Nanobody edits against an EF-hand domain-containing protein from Hexamita inflata

The target is the Hexamita inflata EF-hand domain-containing protein: MGASNSANLDINALERAFKLFDENGNKTICSTEFANTMKELNGYVNPQLTDLCFQLVDLNGSATIDKKEFISFMSKIQSIKSPDIYDLIGCAADVNGDHKINATEIYRVYQCLGRTDIPQPMTVQEFVVKLRKGRIGGKL

The starting nanobody, numbered sequentially rather than by an antibody scheme: QVQLVESGGALVQPGGSLRLSCAASGFLVEYQTMRWYRQAPGKEREWVAGMNFVEGLPSYEDSVKGRFTISRDDARNTVYLQMNSLKPEDTAVYYCNVWIGRNYWGQGTQVTVSS

Nothing here is measured experimentally; all structures and binding effects are computational predictions.

1. The Phe27Tyr mutant versus the starting reference: the mutant is predicted to bind tighter. Either ring at this CDR1 position only grazes target Gln111, so the added hydroxyl makes no contact that explains the gain. Binder Ile100 now rests against Gln111, which suggests an indirect effect. The mutant becomes the reference.

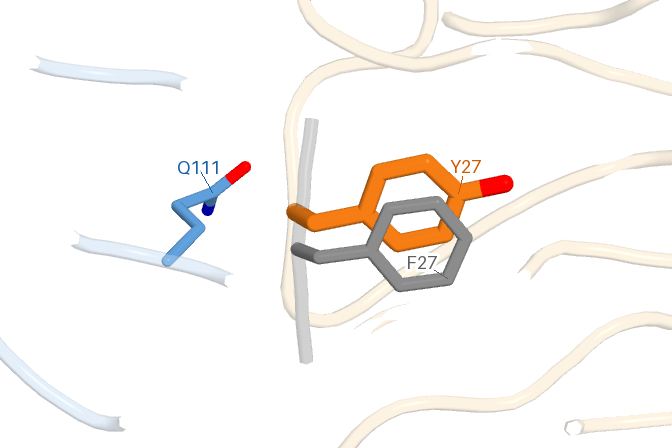
Phe27Tyr beside target Gln111, with the old side chain gray, the new one orange and target residues blue. These views use one predicted model apiece and draw its polar contacts as dashes; the text follows the consensus of the predictions, so the two can differ.

2. Phe53Gly with Gly101Val, set against the reference, is predicted to be better. In CDR2, Phe53 lies against target Arg108, whereas glycine only brushes target Thr104. In CDR3, Gly101 has little contact, whereas valine forms a backbone-to-backbone hydrogen bond with target Cys112 and nestles against Leu113 and Leu140. Binder Leu28 and Tyr31 gain contacts, while Gln32 and Thr33 lose hydrogen bonds to target Gln111 and Arg108, respectively. Covering the leucines plausibly helps, though neither edit is tested alone. Both are carried forward.

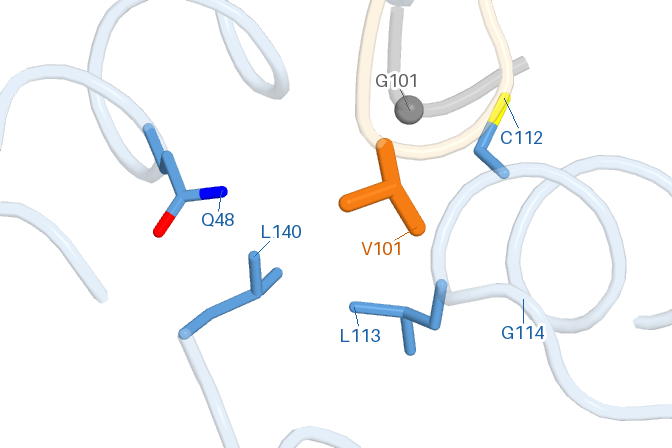
Gly101Val with target Gln48, Cys112, Leu113 and Leu140.

3. Once Arg35Gln and Gly50Asp are in the sequence, predicted affinity is far lower than the reference's. Arg35 in CDR1 forms a salt bridge with target Asp58, hydrogen-bonds to Gln55 and the Gly61 backbone, and leans on Ala63. Gly50 in CDR2 skims target Asn60 and Gly61. The mutant cannot be placed reliably, but removing a positive charge and adding a negative one near Asp58 is a likely cause. The reference stands.

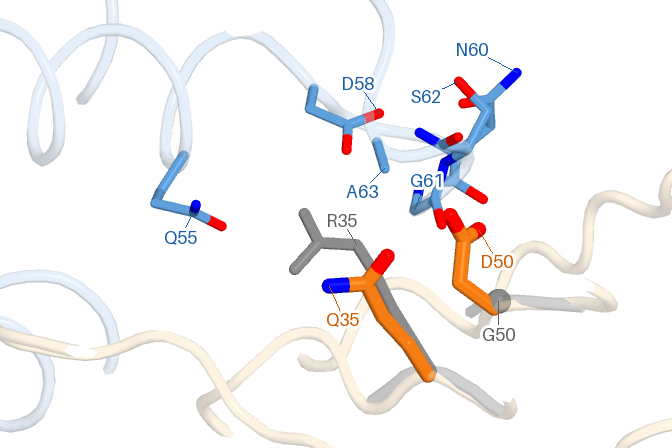
Arg35Gln and Gly50Asp laid onto the reference pose, near target Gln55, Asp58, Asn60 and Gly61.

4. The Glu55Arg and Pro58Ser mutant versus the reference: modelled binding is tighter. Both edits lie in CDR2. Arg55 keeps the contact with target Val95 and adds a salt bridge to Glu105, while binder position 58 stays marginal to target Asn60. Binder Thr33 regains its bond to target Arg108, binder Trp47 and Leu57 gain packing, and binder Val54 leaves Val95. Reversing the charge beside an acidic residue is the likelier contributor, though it is not isolated. Both edits join the reference.

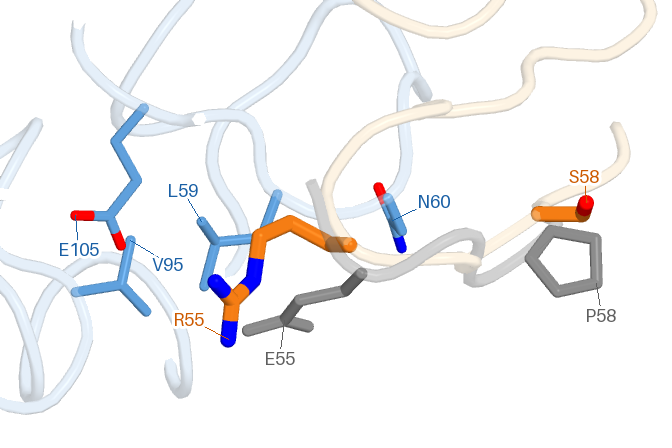
Glu55Arg and Pro58Ser with target Leu59, Asn60, Val95 and Glu105.

5. Arg35Tyr with Ser59Gly, set against the reference, is computed to be far worse. No dependable complex emerges. Tyrosine cannot reproduce the salt bridge to target Asp58, and glycine lacks the hydroxyl with which CDR2 Ser59 binds the backbone of target Asn60 and Ser62. Either loss could be responsible, and neither edit is kept.

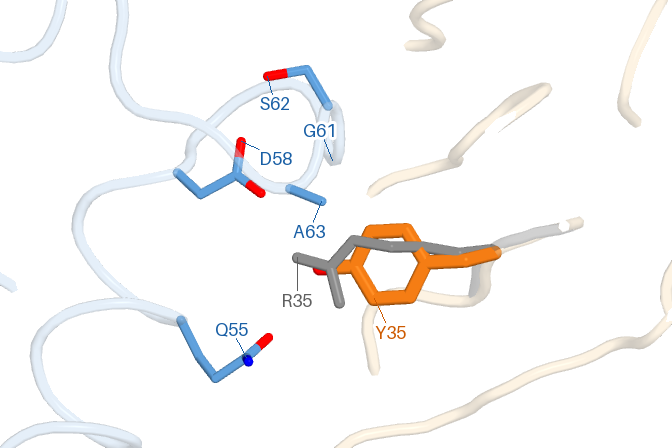
Arg35Tyr laid onto the reference pose, near target Gln55, Asp58, Gly61 and Ala63.

6. Once Asn52Arg and Trp99Arg are in place, expected affinity is much lower. In the reference, CDR2 Asn52 hydrogen-bonds to target Arg108 and the Leu59 backbone, and CDR3 Trp99 spreads across target Gln48, Asp51, Leu52, Gln55 and Cys112. The mutant's placement is uncertain. Arg52 may crowd its site and repel Arg108, while Arg99 probably substitutes poorly for a broad aromatic ring. Both are dropped.

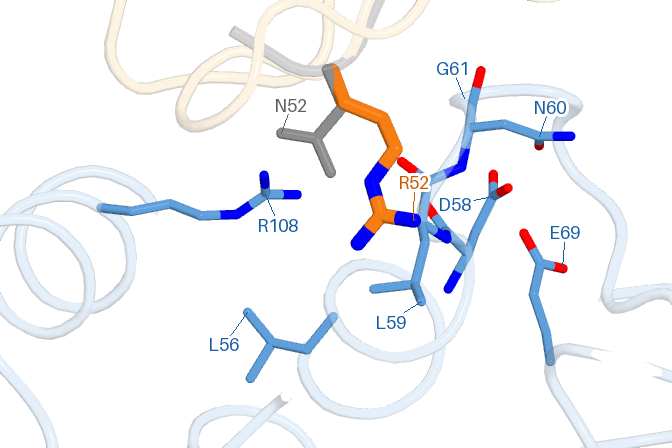
Asn52Arg laid onto the reference pose, near target Asp58, Leu59, Asn60 and Arg108.

7. The Tyr27Asn and Thr33Tyr mutant versus the reference: predicted binding is far weaker. Of these CDR1 residues, Tyr27 hardly reaches target Gln111, whereas Thr33 hydrogen-bonds to target Arg108. A bulky ring may not fit where threonine sits, but with paired edits and no trustworthy structure, that remains an inference. The reference is unchanged.

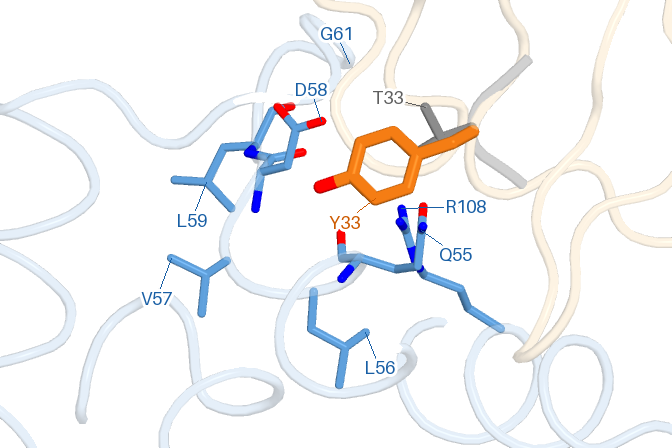
Thr33Tyr laid onto the reference pose, near target Gln55, Asp58, Gly61 and Arg108.

8. Tyr31His, set against the reference, is predicted to be far worse. Tyr31 in CDR1 lies against target Thr104 and Tyr107 on a helix. The histidine mutant has no reliable binding arrangement, perhaps because its smaller, more polar ring covers that surface poorly. Tyrosine stays.

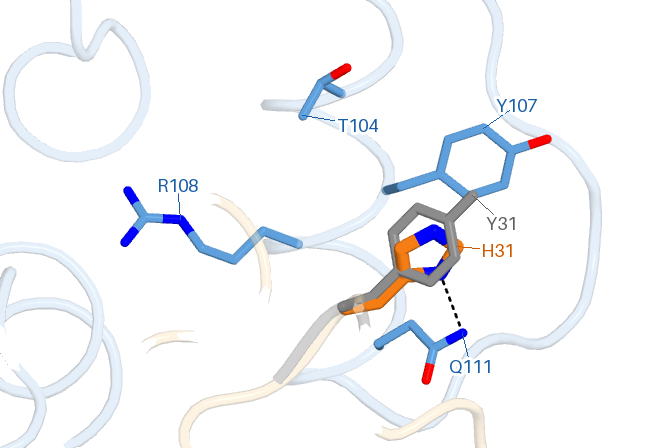
Tyr31His with target Thr104, Tyr107, Arg108 and Gln111.

9. Once Tyr31Asn is in the sequence, computed affinity is far below the reference's. Asparagine has no ring to lay against target Thr104 and Tyr107, and again the complex is poorly defined. Together, these single edits suggest that the site needs a large aromatic surface, which smaller polar groups cannot supply. The edit is discarded.

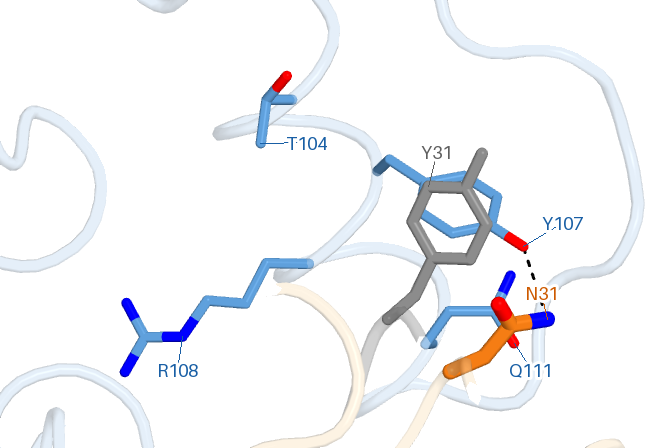
Tyr31Asn with target Thr104, Tyr107, Arg108 and Gln111.

10. The Gly50Ser and Ser58Ala mutant versus the reference: modelled binding is much weaker. Both CDR2 residues only skirt the target loop around Asn60, and the mutant cannot be positioned with confidence, so contacts do not explain the loss. Both mutants that replace Gly50 fare badly, hinting that there is no room for a side chain, but each carries a second edit. The reference stands.

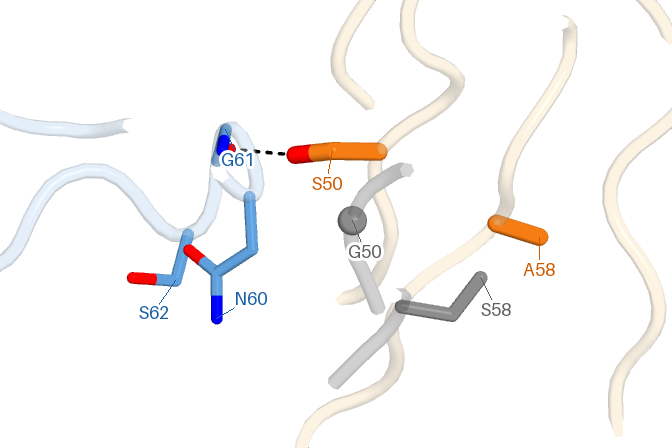
Gly50Ser and Ser58Ala with target Asn60, Gly61 and Ser62.

11. Thr33Ser, set against the reference, is predicted to be worse. Serine keeps a hydroxyl but loses the hydrogen bond to target Arg108, only brushing that residue, Asp58 and Gly61. Target Leu59 loses its backbone bond to binder Asn52 and its packing with Leu57, although binder Arg55 now meets it. Threonine's methyl group may orient the hydroxyl and steady its neighbours. Thr33 is retained.

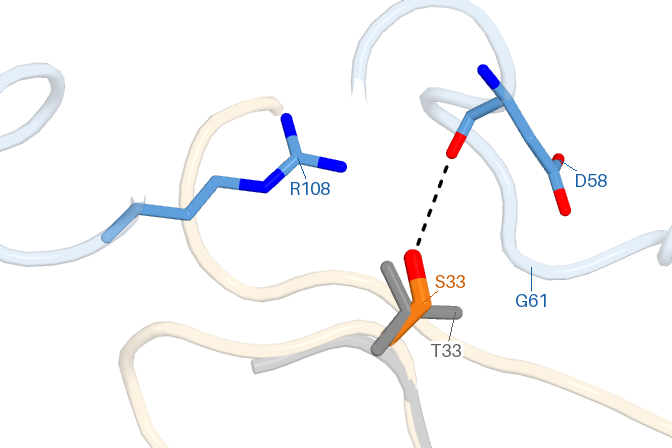
Thr33Ser with target Asp58, Gly61 and Arg108.

12. Once Arg35Lys and Ser59Phe are in place, predicted affinity is far lower than the reference's. The new contacts cannot be read reliably. Lysine keeps the charge but lacks the branched group with which arginine spans target Gln55, Asp58 and Gly61. Phenylalanine puts bulk where serine hydrogen-bonds to the target loop's backbone. Both may contribute, and neither is kept.

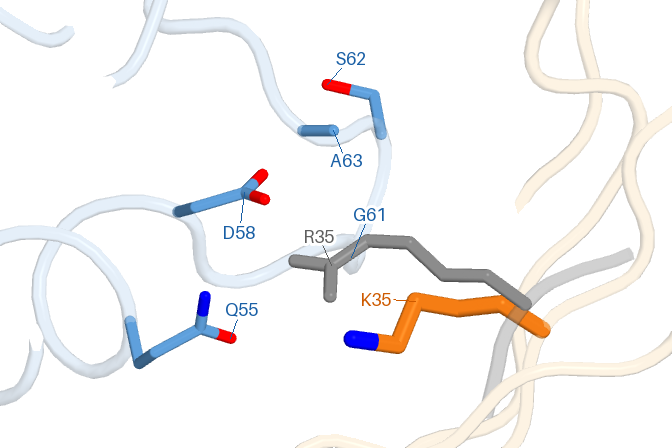
Arg35Lys with target Gln55, Asp58, Gly61 and Ala63.

13. The Leu57Tyr mutant versus the reference: it is expected to bind more weakly. Either CDR2 side chain sits against target Leu59 and Asn60, so the ring finds no new partner. Binder Tyr27 and Thr33 gain packing, but binder Ser59 loses its bond to target Ser62, and binder Val101 comes off target Leu113. The larger residue may shift the nanobody's seating. Leucine stays.

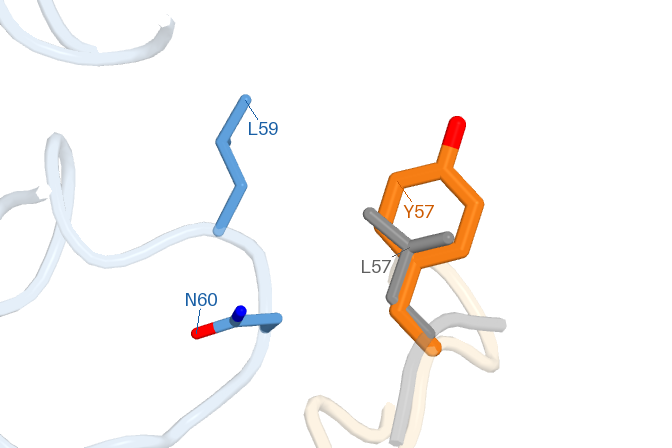
Leu57Tyr with target Leu59 and Asn60.

14. Arg35Lys with Val54Ile, set against the reference, is computed to be far worse. No credible bound structure results. Lysine may weaken the network around target Asp58, and isoleucine may crowd target Thr104 and Arg108, which CDR2 Val54 already touches. The effects cannot be separated, and both edits are dropped.

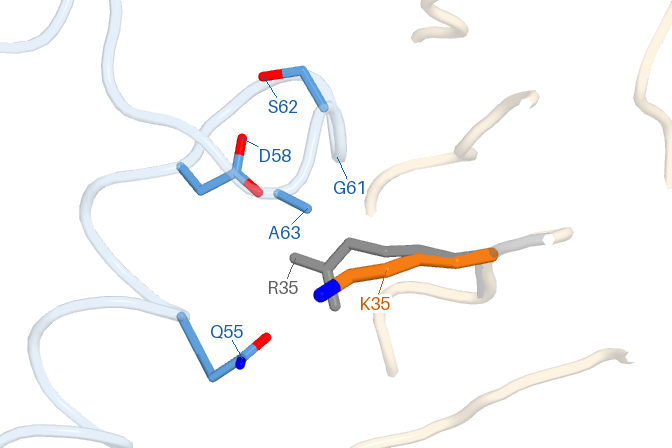
Arg35Lys laid onto the reference pose, near target Gln55, Asp58, Gly61 and Ala63.

15. Once Arg35Lys and Arg55Pro are in the sequence, predicted affinity is lower. Lys35 still hydrogen-bonds to target Gln55 and rests on Gly61 and Ala63, but loses the Asp58 salt bridge and the Gly61 backbone bond. Pro55 contacts target Leu59, giving up Val95 and the Glu105 salt bridge. The missing charge pairs plausibly explain the decline. Since lysine permits a defined complex here, the larger losses in mutants 12 and 14 probably owe something to their second edits. The reference stands.

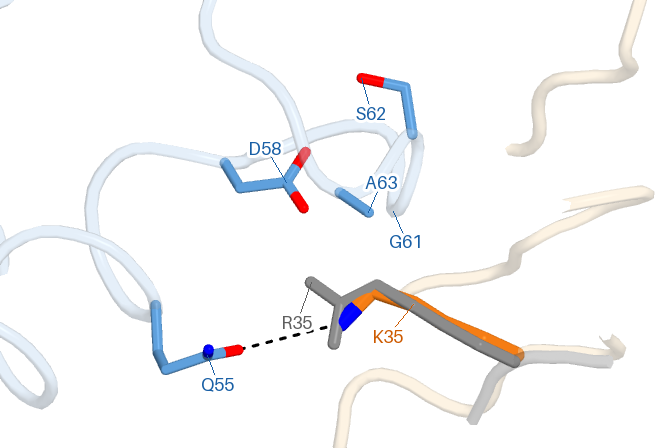
Arg35Lys beside target Gln55, Asp58, Gly61 and Ala63.

16. The Tyr27Phe and Val54Ala mutant versus the reference: predicted binding is tighter. Position 27 returns to its starting residue and still only grazes target Gln111. Ala54 keeps contact with target Arg108 but leaves Thr104, and the backbone of binder Val101 gains a hydrogen bond to target Gln48. Because tyrosine is favored in mutant 1, the smaller residue at 54 seems the likelier cause, though it is not tested alone. Both edits are kept.

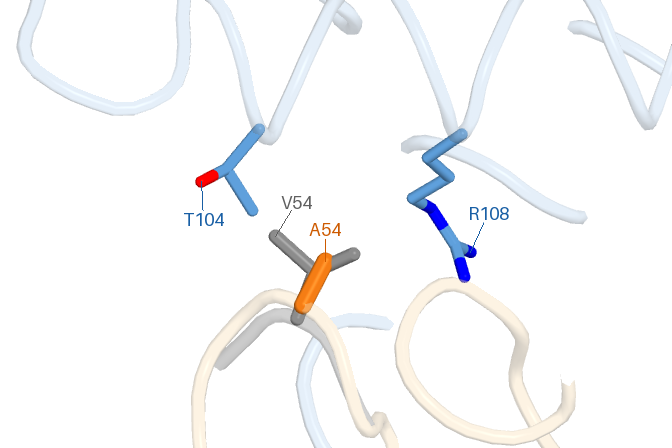
Val54Ala with target Thr104 and Arg108.

Mutant 16 is the best design overall, with a confidently modelled interface and far better predicted binding than the start. Its net edits are Phe53Gly, Val54Ala, Glu55Arg, Pro58Ser and Gly101Val.

Final sequence: QVQLVESGGALVQPGGSLRLSCAASGFLVEYQTMRWYRQAPGKEREWVAGMNGARGLSSYEDSVKGRFTISRDDARNTVYLQMNSLKPEDTAVYYCNVWIVRNYWGQGTQVTVSS

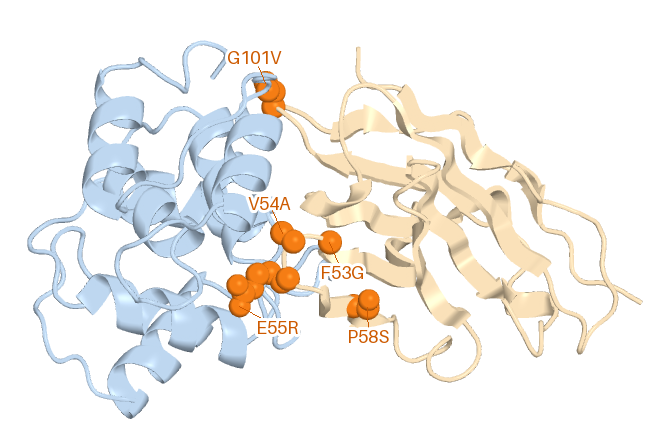
The final complex, with the target pale blue, the binder pale orange and side chains that differ from the start as orange spheres.

Along the target loop from Asp58 to Ala63, the predictions favor precise polar contacts: binder Arg35 for the salt bridge, with Asn52, Ser59 and framework Trp47 bonding to the backbone and Leu57 packed alongside. On the helix from Thr104 to Leu113, they favor binder Tyr31 as an aromatic cover and Thr33 as a partner for target Arg108, both supported by single edits. Paired edits point, less directly, to a positive charge at binder position 55 facing target Glu105, a broad ring at 99 over target Leu52 and Cys112, and a compact hydrophobic residue at 101 against target Leu113 and Leu140.

The predictions disfavor smaller polar residues at binder position 31, serine at 33 and tyrosine at 57. Every mutant that replaces Arg35, even with lysine, is predicted to bind more weakly, although each has another edit. With the same caveat, they favor keeping binder positions 50, 53 and 54 small and avoiding added bulk at 33, 52 and 59.